# Side-chain changes at the interface of a minibinder and an acyl-CoA thioesterase

A leucine on an accessible strand lay at the centre of the site studied here, on an acyl-CoA thioesterase from the Terrabacteria group. The starting design, a 94-residue minibinder, met this leucine through both backbone pairing and side-chain packing. All structures and effects on binding described below were computed predictions, not measurements.

Target sequence: MMKQSSDEKTVALEDFPFQTFDKVRYADTDRQGHVNNAAFATFLETGRVEFLYDPQSPLAAQEAAFVIANLNLNLLAEINWPGRVEIGTAVSKVGNSSIRLFQGLFQDGRLVATAETVIVQMNEETRKSHPLTDAAKAFLSQQQMSQKE

Starting binder sequence: DADYNERVTLEADADVDATVTVTRTEDDGTVTRTFTIDLGDDAPLVATVTGTDPFIFEAPASVVDDDGEVEEYRVSLDFDPETGDVRVRVRRLR

Here is the predicted structure of the unmutated complex.
């Protein structure tokens, strides 16, 4: 529950170390041109997948993959068609086998959604949690939100 | 606590332990609802929506059991503000 907007930190796309975008599809809209709530999760997924599976920064251990253990989604404002959305992704905590992410979804500079997600690395054969590699932990620890002053 | 419980219908595969909670708060005329879908002991799926519009949500979710084994699910939620009905479907994928 939001009591005061001034007590909430202002989140901007530039605060995120990883940024990407997605195109708003007409198929995602209602008759008034507002994007269905279901599409917000899809846009946020684009940001997570591009971050977790960036080939220039391979994070997964051999024989392992990432799965979502928890998703906390906050829908704050409508997304309009036509246009695009910008997606920020940052790491808030690095566990032994898990990653906590914070994401922001923006349109034209306006924050329209946030998400907190816990990701667990899983060994694909055993389907058990699998420790992150030391290289992944080091990289992920550098992907926090910028602090505004 | 919610001012009143919406009518929740949960459809889950036979071996799925799921719990759905809906809470409603009102602040300065603005209604906020939080939908919590618990799949076992931890890591609930939570969505918070402000306003009275219909809400449709679908997402994957995973639960890690005591042995470290990952169970994967698809969760969908459909809220109809005119009737107050909340329909949740949980399907186990793996």
């Amino acid at each position: 529950m939001m009591k005061q907007s001034s007590d909430e930190k202002t989140v901007a796309l530039e605060d995120f170390p990883f940024q990407t975008f997605d195109k708003v599809r007409y198929a995602d809209t209602d008759r008034q041109g507002h994007v269905n709530n279901a599409a917000f999760a899809t846009f946020l997924e684009t940001g997570r997948v591009e971050f977790l599976y960036d080939p220039q920064s391979p994070l997964a251990a051999q024989e392992a993959a990432f799965v979502i253990a928890n998703l906390n989604l906050n829908l704050l404002a409508e997304i309009n068609w036509p246009g695009r959305v910008e997606i920020g992704t940052a790491v808030s905590k690095v566990g032994n086998s898990s990653i906590r992410l914070f994401q922001g979804l923006f349109q034209d500079g306006r924050l329209v959604a946030t998400a907190e997600t816990v990701i667990v690395q899983m060994n694909e054969e055993t389907r058990k949690s699998h420790p992150l590699t030391d290289a992944a932990k080091a990289f992920l620890s550098q992907q926090q939100m910028s602090q505004k002053e | 606590d919610a001012d009143y419980n919406e009518r929740v219908t949960l459809e889950a595969d036979a071996d799925v332990d799921a719990t759905v909670t809906v809470t409603r708060t009102e602040d300065d005329g603005t209604v906020t609802r939080t939908f919590t879908i618990d799949l076992g002991d931890d890591a609930p799926l939570v969505a918070t929506v402000t306003g009275t519009d219909p809400f449709i949500f679908e997402a994957p979710a995973s639960v890690v059991d005591d042995d470290g084994e990952v169970e994967e699910y698809r969760v969908s939620l459909d809220f109809d503000p005119e009737t107050g009905d909340v329909r949740v479907r949980v399907r186990r994928l793996r």

In the starting complex, binder strand 4 paired with the target strand bearing that leucine, L71, together with L73 and L75. Binder strand 5 laid F55 and F57 against these leucines, while strand 6 ran beside target R127, K128 and S129. All mutations were made in the binder, and each mutant was compared with the current lead, the best design up to that point.

## 1. D42G+A61M

According to the structural model, D42G+A61M greatly increased binding to the target. On binder strand 5, A61 had only grazed target I68, whereas the longer, flexible methionine packed against I68, N70 and L71. Binder loop position 42 made no stable contact in either form. Further away, binder E69 gained a salt bridge to target K128. Fuller hydrophobic packing by M61 was a plausible cause, although the mutations were not tested separately. Both were carried forward.

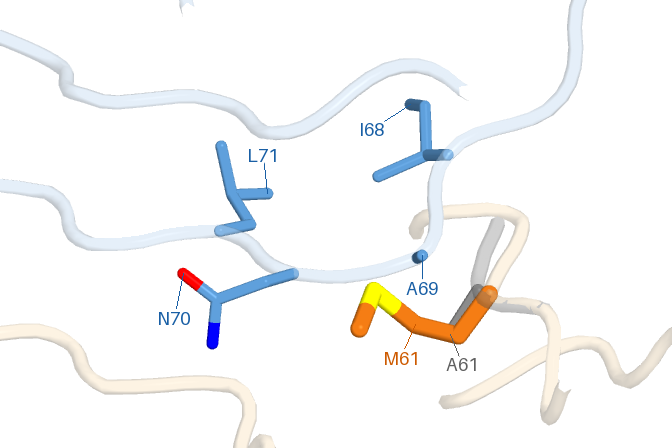
A61M beside target I68, N70 and L71, with the old side chain in gray, the new one in orange and target residues in blue. In every panel, a dashed line is a polar contact in that particular model; the discussion ignores those that don't recur across predictions.

## 2. F55L+R94Q

With F55L+R94Q, affinity for the target was expected to fall sharply. On binder strand 5, the smaller leucine rested on target N37 rather than L75, and glutamine on strand 7 lost the packing that R94 had made against target R127. Binder T50 also lost its backbone bond to target L75. Removing a positive charge near R127 might have relieved repulsion, but any benefit appeared to be outweighed by lost packing. Neither mutation was kept.

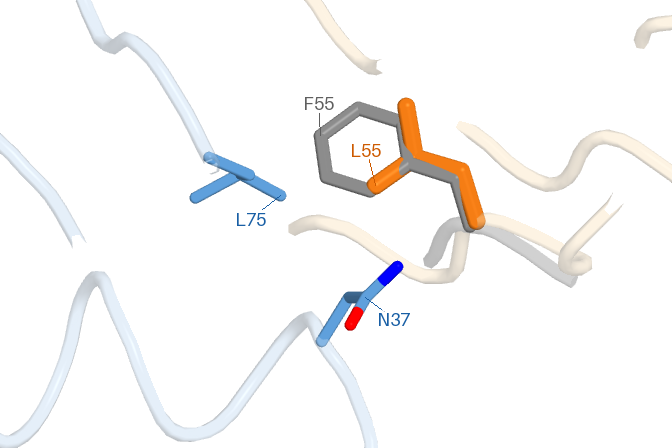
F55L beside target N37 and L75.

## 3. V46T+F55L

Introducing V46T+F55L into the binder lowered its predicted affinity. Threonine, a polar counterpart of valine, preserved the backbone bonds from strand 4 to target L71 and L73 but not the packing against N72. Binder L55 only brushed target N37 and L75. This second decline involving F55L suggested that the aromatic ring mattered, although it was never replaced alone. The current lead was retained.

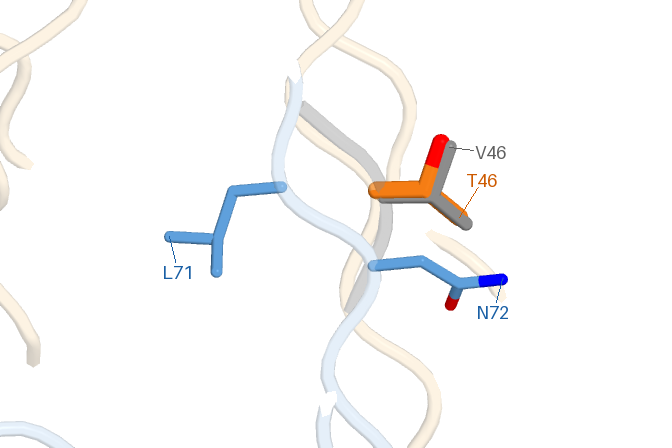
V46T beside target L71 and N72.

## 4. L45F+A47L

In this binder, L45F+A47L did not appreciably alter modelled binding. Phenylalanine lay against target L71 as leucine had. Further along binder strand 4, L47 reached target L73 and L75, where alanine had scarcely met L73, while binder P54 lost a hydrogen bond to target N37. The leucine-rich surface apparently accepted larger nonpolar groups without net benefit, and the pair was not adopted.

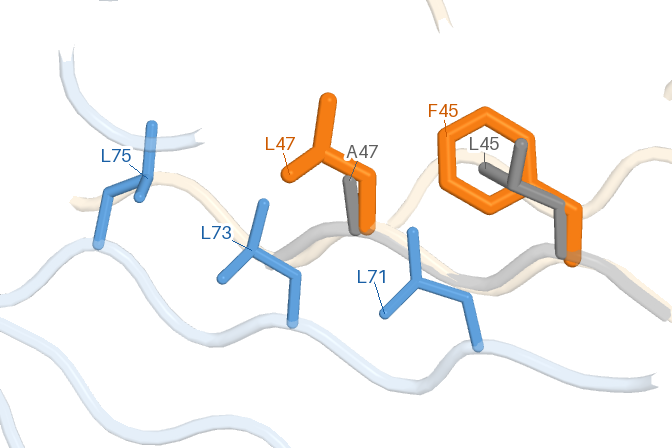
L45F+A47L beside target L71, L73 and L75.

## 5. E69D+V70I

The model indicated that E69D+V70I left binding essentially unaffected. On binder strand 6, the shorter aspartate kept the salt bridge to target K128. Isoleucine retained the backbone bond to target R127 and the contact with M122, exchanging packing on R127 for V67 and S129. These conservative changes seemed merely to redistribute contacts and were not kept.

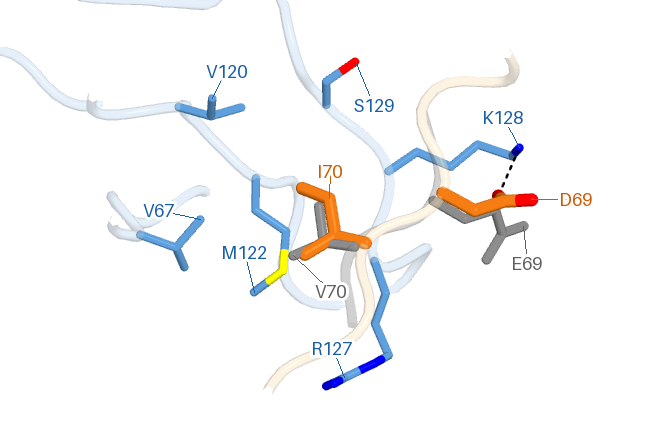
E69D+V70I beside target V67, M122, R127, K128 and S129.

## 6. A47N

After A47N, a large drop in affinity was predicted. The alanine on binder strand 4 had lightly touched target L73, but the mutant could not be placed reliably on the target, so its contacts were unknown. A polar amide beside leucine side chains may have given up water without finding hydrogen-bond partners. Alanine was retained.

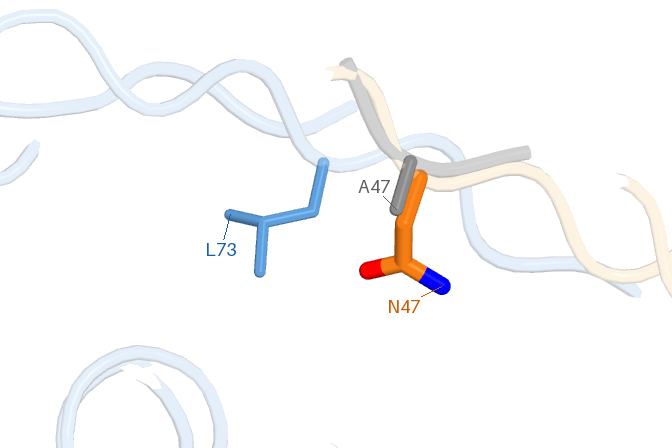
A47N beside target L73.

## 7. T48N

Introducing T48N raised the binder's computed affinity. Threonine on strand 4 had engaged target L73 and L75 through its backbone. Asparagine kept those bonds and also packed against and hydrogen-bonded to target N74. Because successive side chains point to opposite faces of a strand, this amide probably found a polar partner unavailable at binder position 47. The mutant became the current lead.

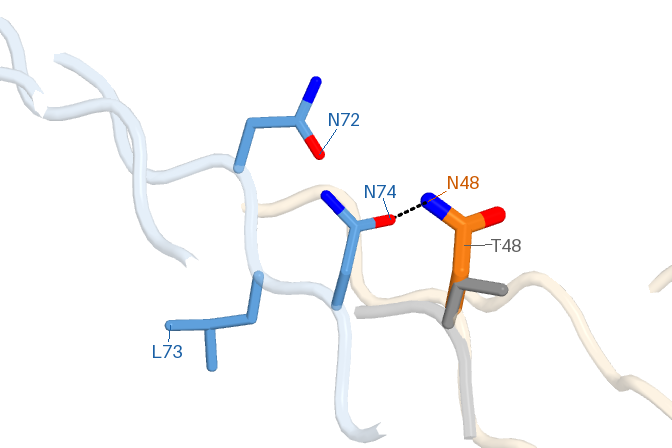
T48N beside target N72, L73 and N74.

## 8. A47K

In this binder, A47K greatly reduced predicted binding. Alanine had sat at the margin of target L73, and with lysine no dependable arrangement of the complex emerged. As with asparagine, the likely difficulty was a strongly hydrated group, here a charged one, facing a hydrophobic surface. The mutation was discarded.

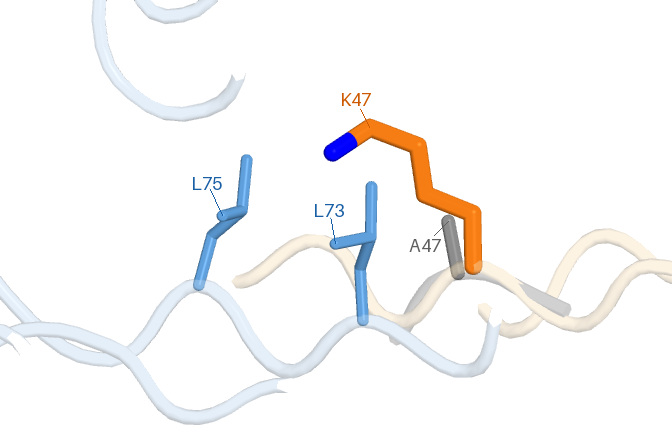
A47K, overlaid on the earlier design's pose, beside target L73 and L75.

## 9. E69D

According to the model, E69D alone left binding about the same. In the current lead, binder E69 only skirted target R127 and K128, whereas aspartate formed a salt bridge with K128. Surface ion pairs compete with water, which may explain why this one brought no clear gain. Glutamate stayed.

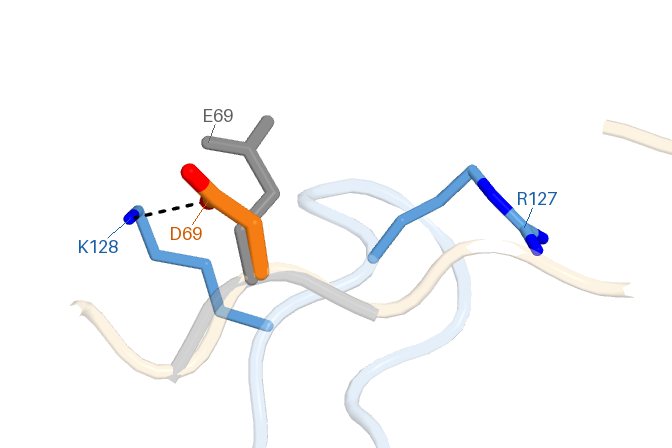
E69D beside target R127 and K128.

## 10. I56V

With I56V, affinity was expected to stay put. On binder strand 5, isoleucine had made marginal contact with A38 in a target helix, and valine settled against it. Both side chains are β-branched and suit strands, so the missing carbon probably mattered little. The current lead was unchanged.

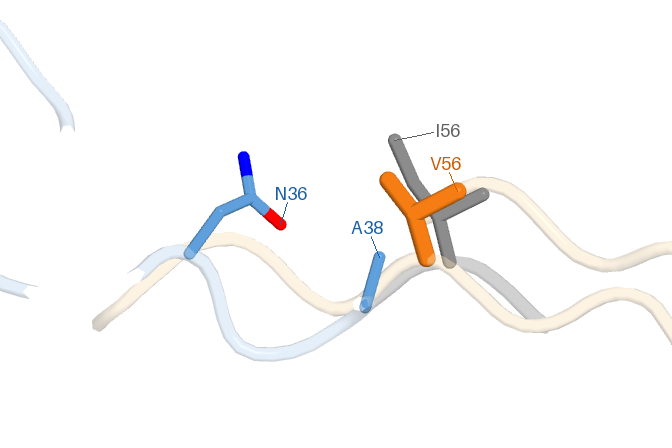
I56V beside target N36 and A38.

## 11. A47W+V49H

Introducing A47W+V49H lowered predicted affinity substantially. On binder strand 4, A47 had grazed target L73 and V49 had packed against L75, but the mutant gave no trustworthy complex. Tryptophan may have been too bulky, or histidine too polar for the leucine surface. Their effects could not be separated, and both were dropped.

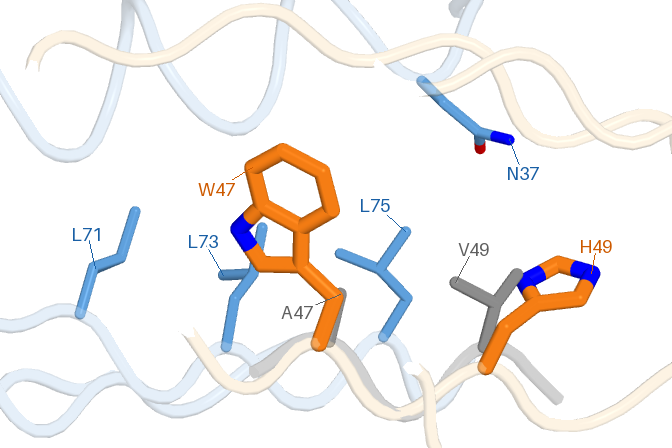
A47W+V49H beside target N37, L71, L73 and L75.

## 12. V64N

In this binder, V64N made little difference to computed binding. Valine on strand 5 had rested against target V120, while asparagine found no consistent partner. Backbone bonds shifted elsewhere, with binder I56 gaining one to target A38 and binder G68 losing one to target S129. The V120 contact thus seemed dispensable or compensated. The mutation was not adopted.

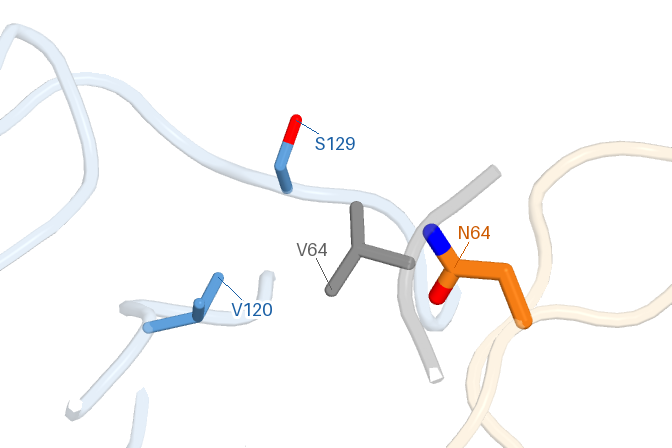
V64N beside target V120 and S129.

## 13. A43S+P44S

The structural model indicated that A43S+P44S increased binding. The original residues, at the start of binder strand 4, had barely reached the target around N70. Binder S43 now hydrogen-bonded to the backbone of target A69, and binder S44 paired with the backbones of target A69 and L71 while also bonding to N70. Binder G42 gained a bond to target N70 as well. Proline lacks a backbone NH, so its replacement plausibly extended the strand pairing, though neither serine was tested alone. Both entered the current lead.

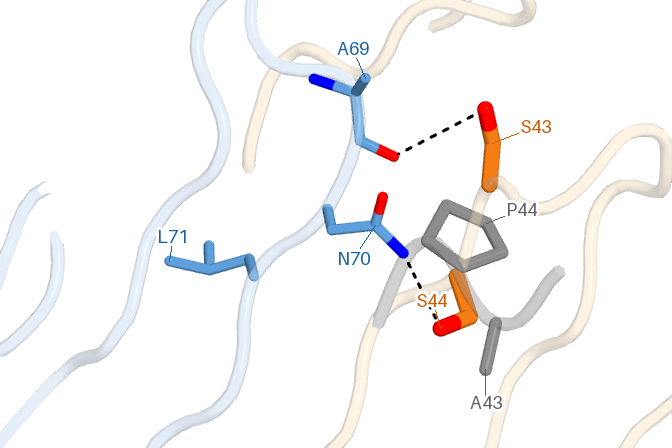
A43S+P44S beside target A69, N70 and L71.

## 14. E69W+V70L

With E69W+V70L, affinity was predicted to decrease. Tryptophan lay against target R127 and K128 but could not reproduce the glutamate's salt bridge. Leucine kept its backbone bond to target R127 while its packing moved from R127 to S129, and binder V64 lost contact with target V120. Loss of charge, loss of β-branching on binder strand 6, or both could have been responsible. The pair was rejected.

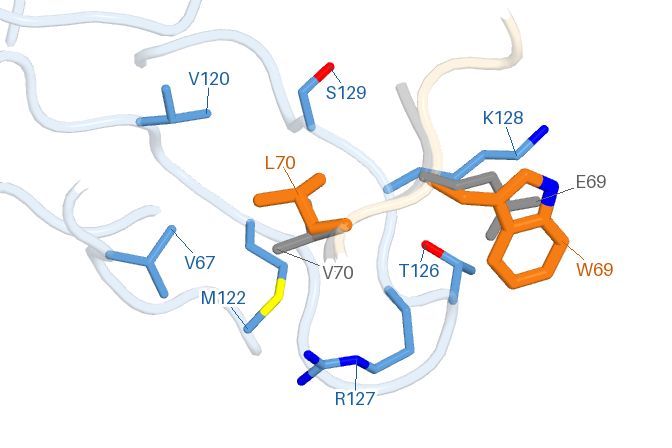
E69W+V70L beside target V120, M122, R127, K128 and S129.

## 15. I56F+G68Y

Introducing I56F+G68Y kept modelled affinity about level. Phenylalanine preserved the packing and backbone bond with target A38, and tyrosine preserved the glycine's backbone bond to target S129. Neither ring found a new partner. Binder E69 lost its salt bridge to target K128, again suggesting a modest role for that pair. Neither mutation was carried forward.

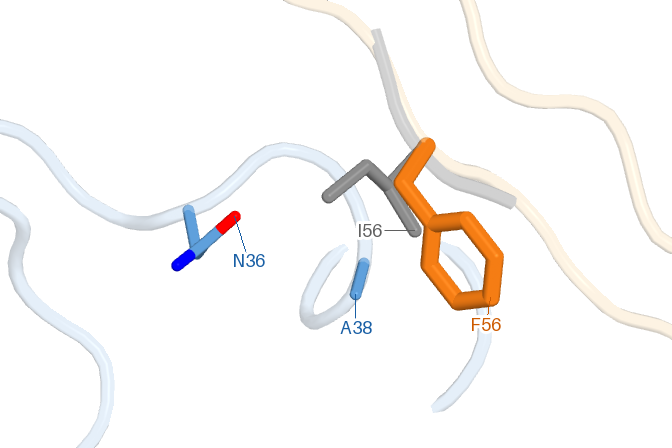
I56F beside target N36 and A38.

## 16. G68Y+V70N

In this binder, G68Y+V70N reduced predicted binding. Binder position 68 lost its backbone bond to target S129. The new asparagine still met target M122 and bonded to R127 but no longer packed against R127 or K128, and the salt bridges from binder E69 and E72 disappeared. Since G68Y had been tolerated alongside I56F, the loss of the nonpolar valine was the likelier cause, although it was not isolated. The current lead stood.

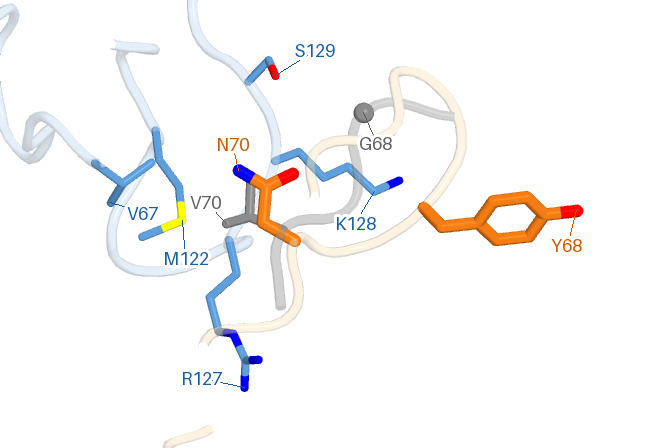
G68Y+V70N beside target M122, R127, K128 and S129.

## 17. A47V+N48T

According to the model, A47V+N48T left binding largely unaffected. Binder A47 by now packed against target L73, whereas valine only skimmed L73 and L75. Threonine kept the backbone pairing and the packing against target N74 but lost the amide's hydrogen bonds, including those to N72 and N74. Given the earlier gain from T48N, the contacts did not explain this neutral result. The pair was not kept.

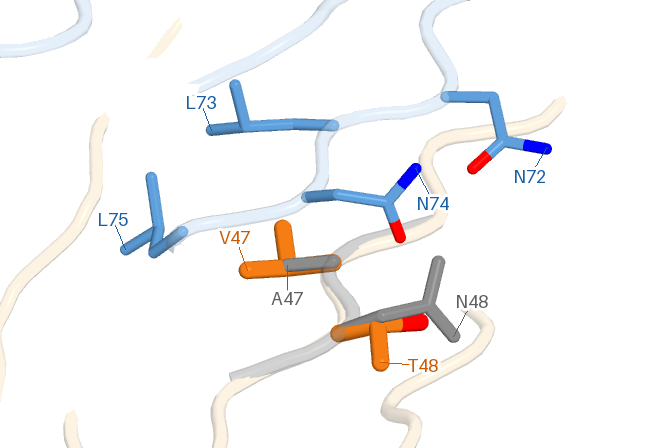
A47V+N48T beside target N72, L73, N74 and L75.

## 18. I56V

When I56V was repeated in the current lead, affinity was again expected to hold steady. Valine reproduced both the backbone bond and the packing of isoleucine against target A38, consistent with a position insensitive to the size of its nonpolar side chain. Isoleucine was retained.

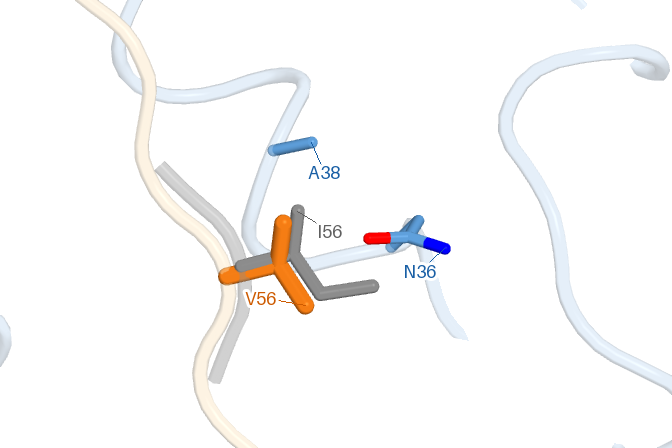
I56V beside target N36 and A38.

## The final design and the preferences of the site

Mutant 13 was the best design overall. It carried D42G+A43S+P44S+T48N+A61M and was predicted to bind far better than the starting design, through a confidently modelled interface.

Final binder sequence: DADYNERVTLEADADVDATVTVTRTEDDGTVTRTFTIDLGDGSSLVANVTGTDPFIFEAPMSVVDDDGEVEEYRVSLDFDPETGDVRVRVRRLR

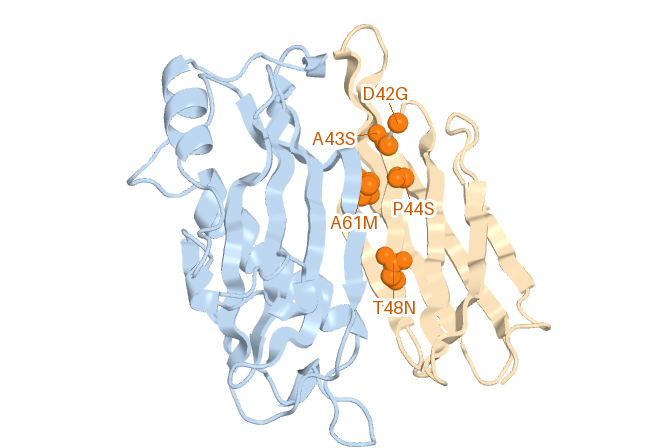
The final complex, with the target in pale blue, the binder in pale orange and the side chains that differ from the start as orange spheres.

The predictions favored a binder whose strand 4 paired with the target from A69 to L75, through the backbones of binder positions 44, 46, 48 and 50. Small hydrogen-bonding side chains suited the asparagine-bearing face of this target strand: serines at binder positions 43 and 44, and asparagine at 48, although threonine there sufficed alongside V47. Against target I68 and the leucines, the favored binder residues were nonpolar, namely V49, F55, F57 and M61, the last introduced together with G42. On binder strand 6, valine or isoleucine at position 70 suited target M122, with acidic side chains nearby facing target R127 and K128. Binder positions 56 and 64 tolerated the changes tried.

The predictions most clearly disfavored a polar or charged side chain at binder position 47, where alanine, valine and leucine were accommodated. Evidence from paired mutations also argued against A47W+V49H, against F55L combined with V46T or R94Q, and against leucine or asparagine at binder position 70.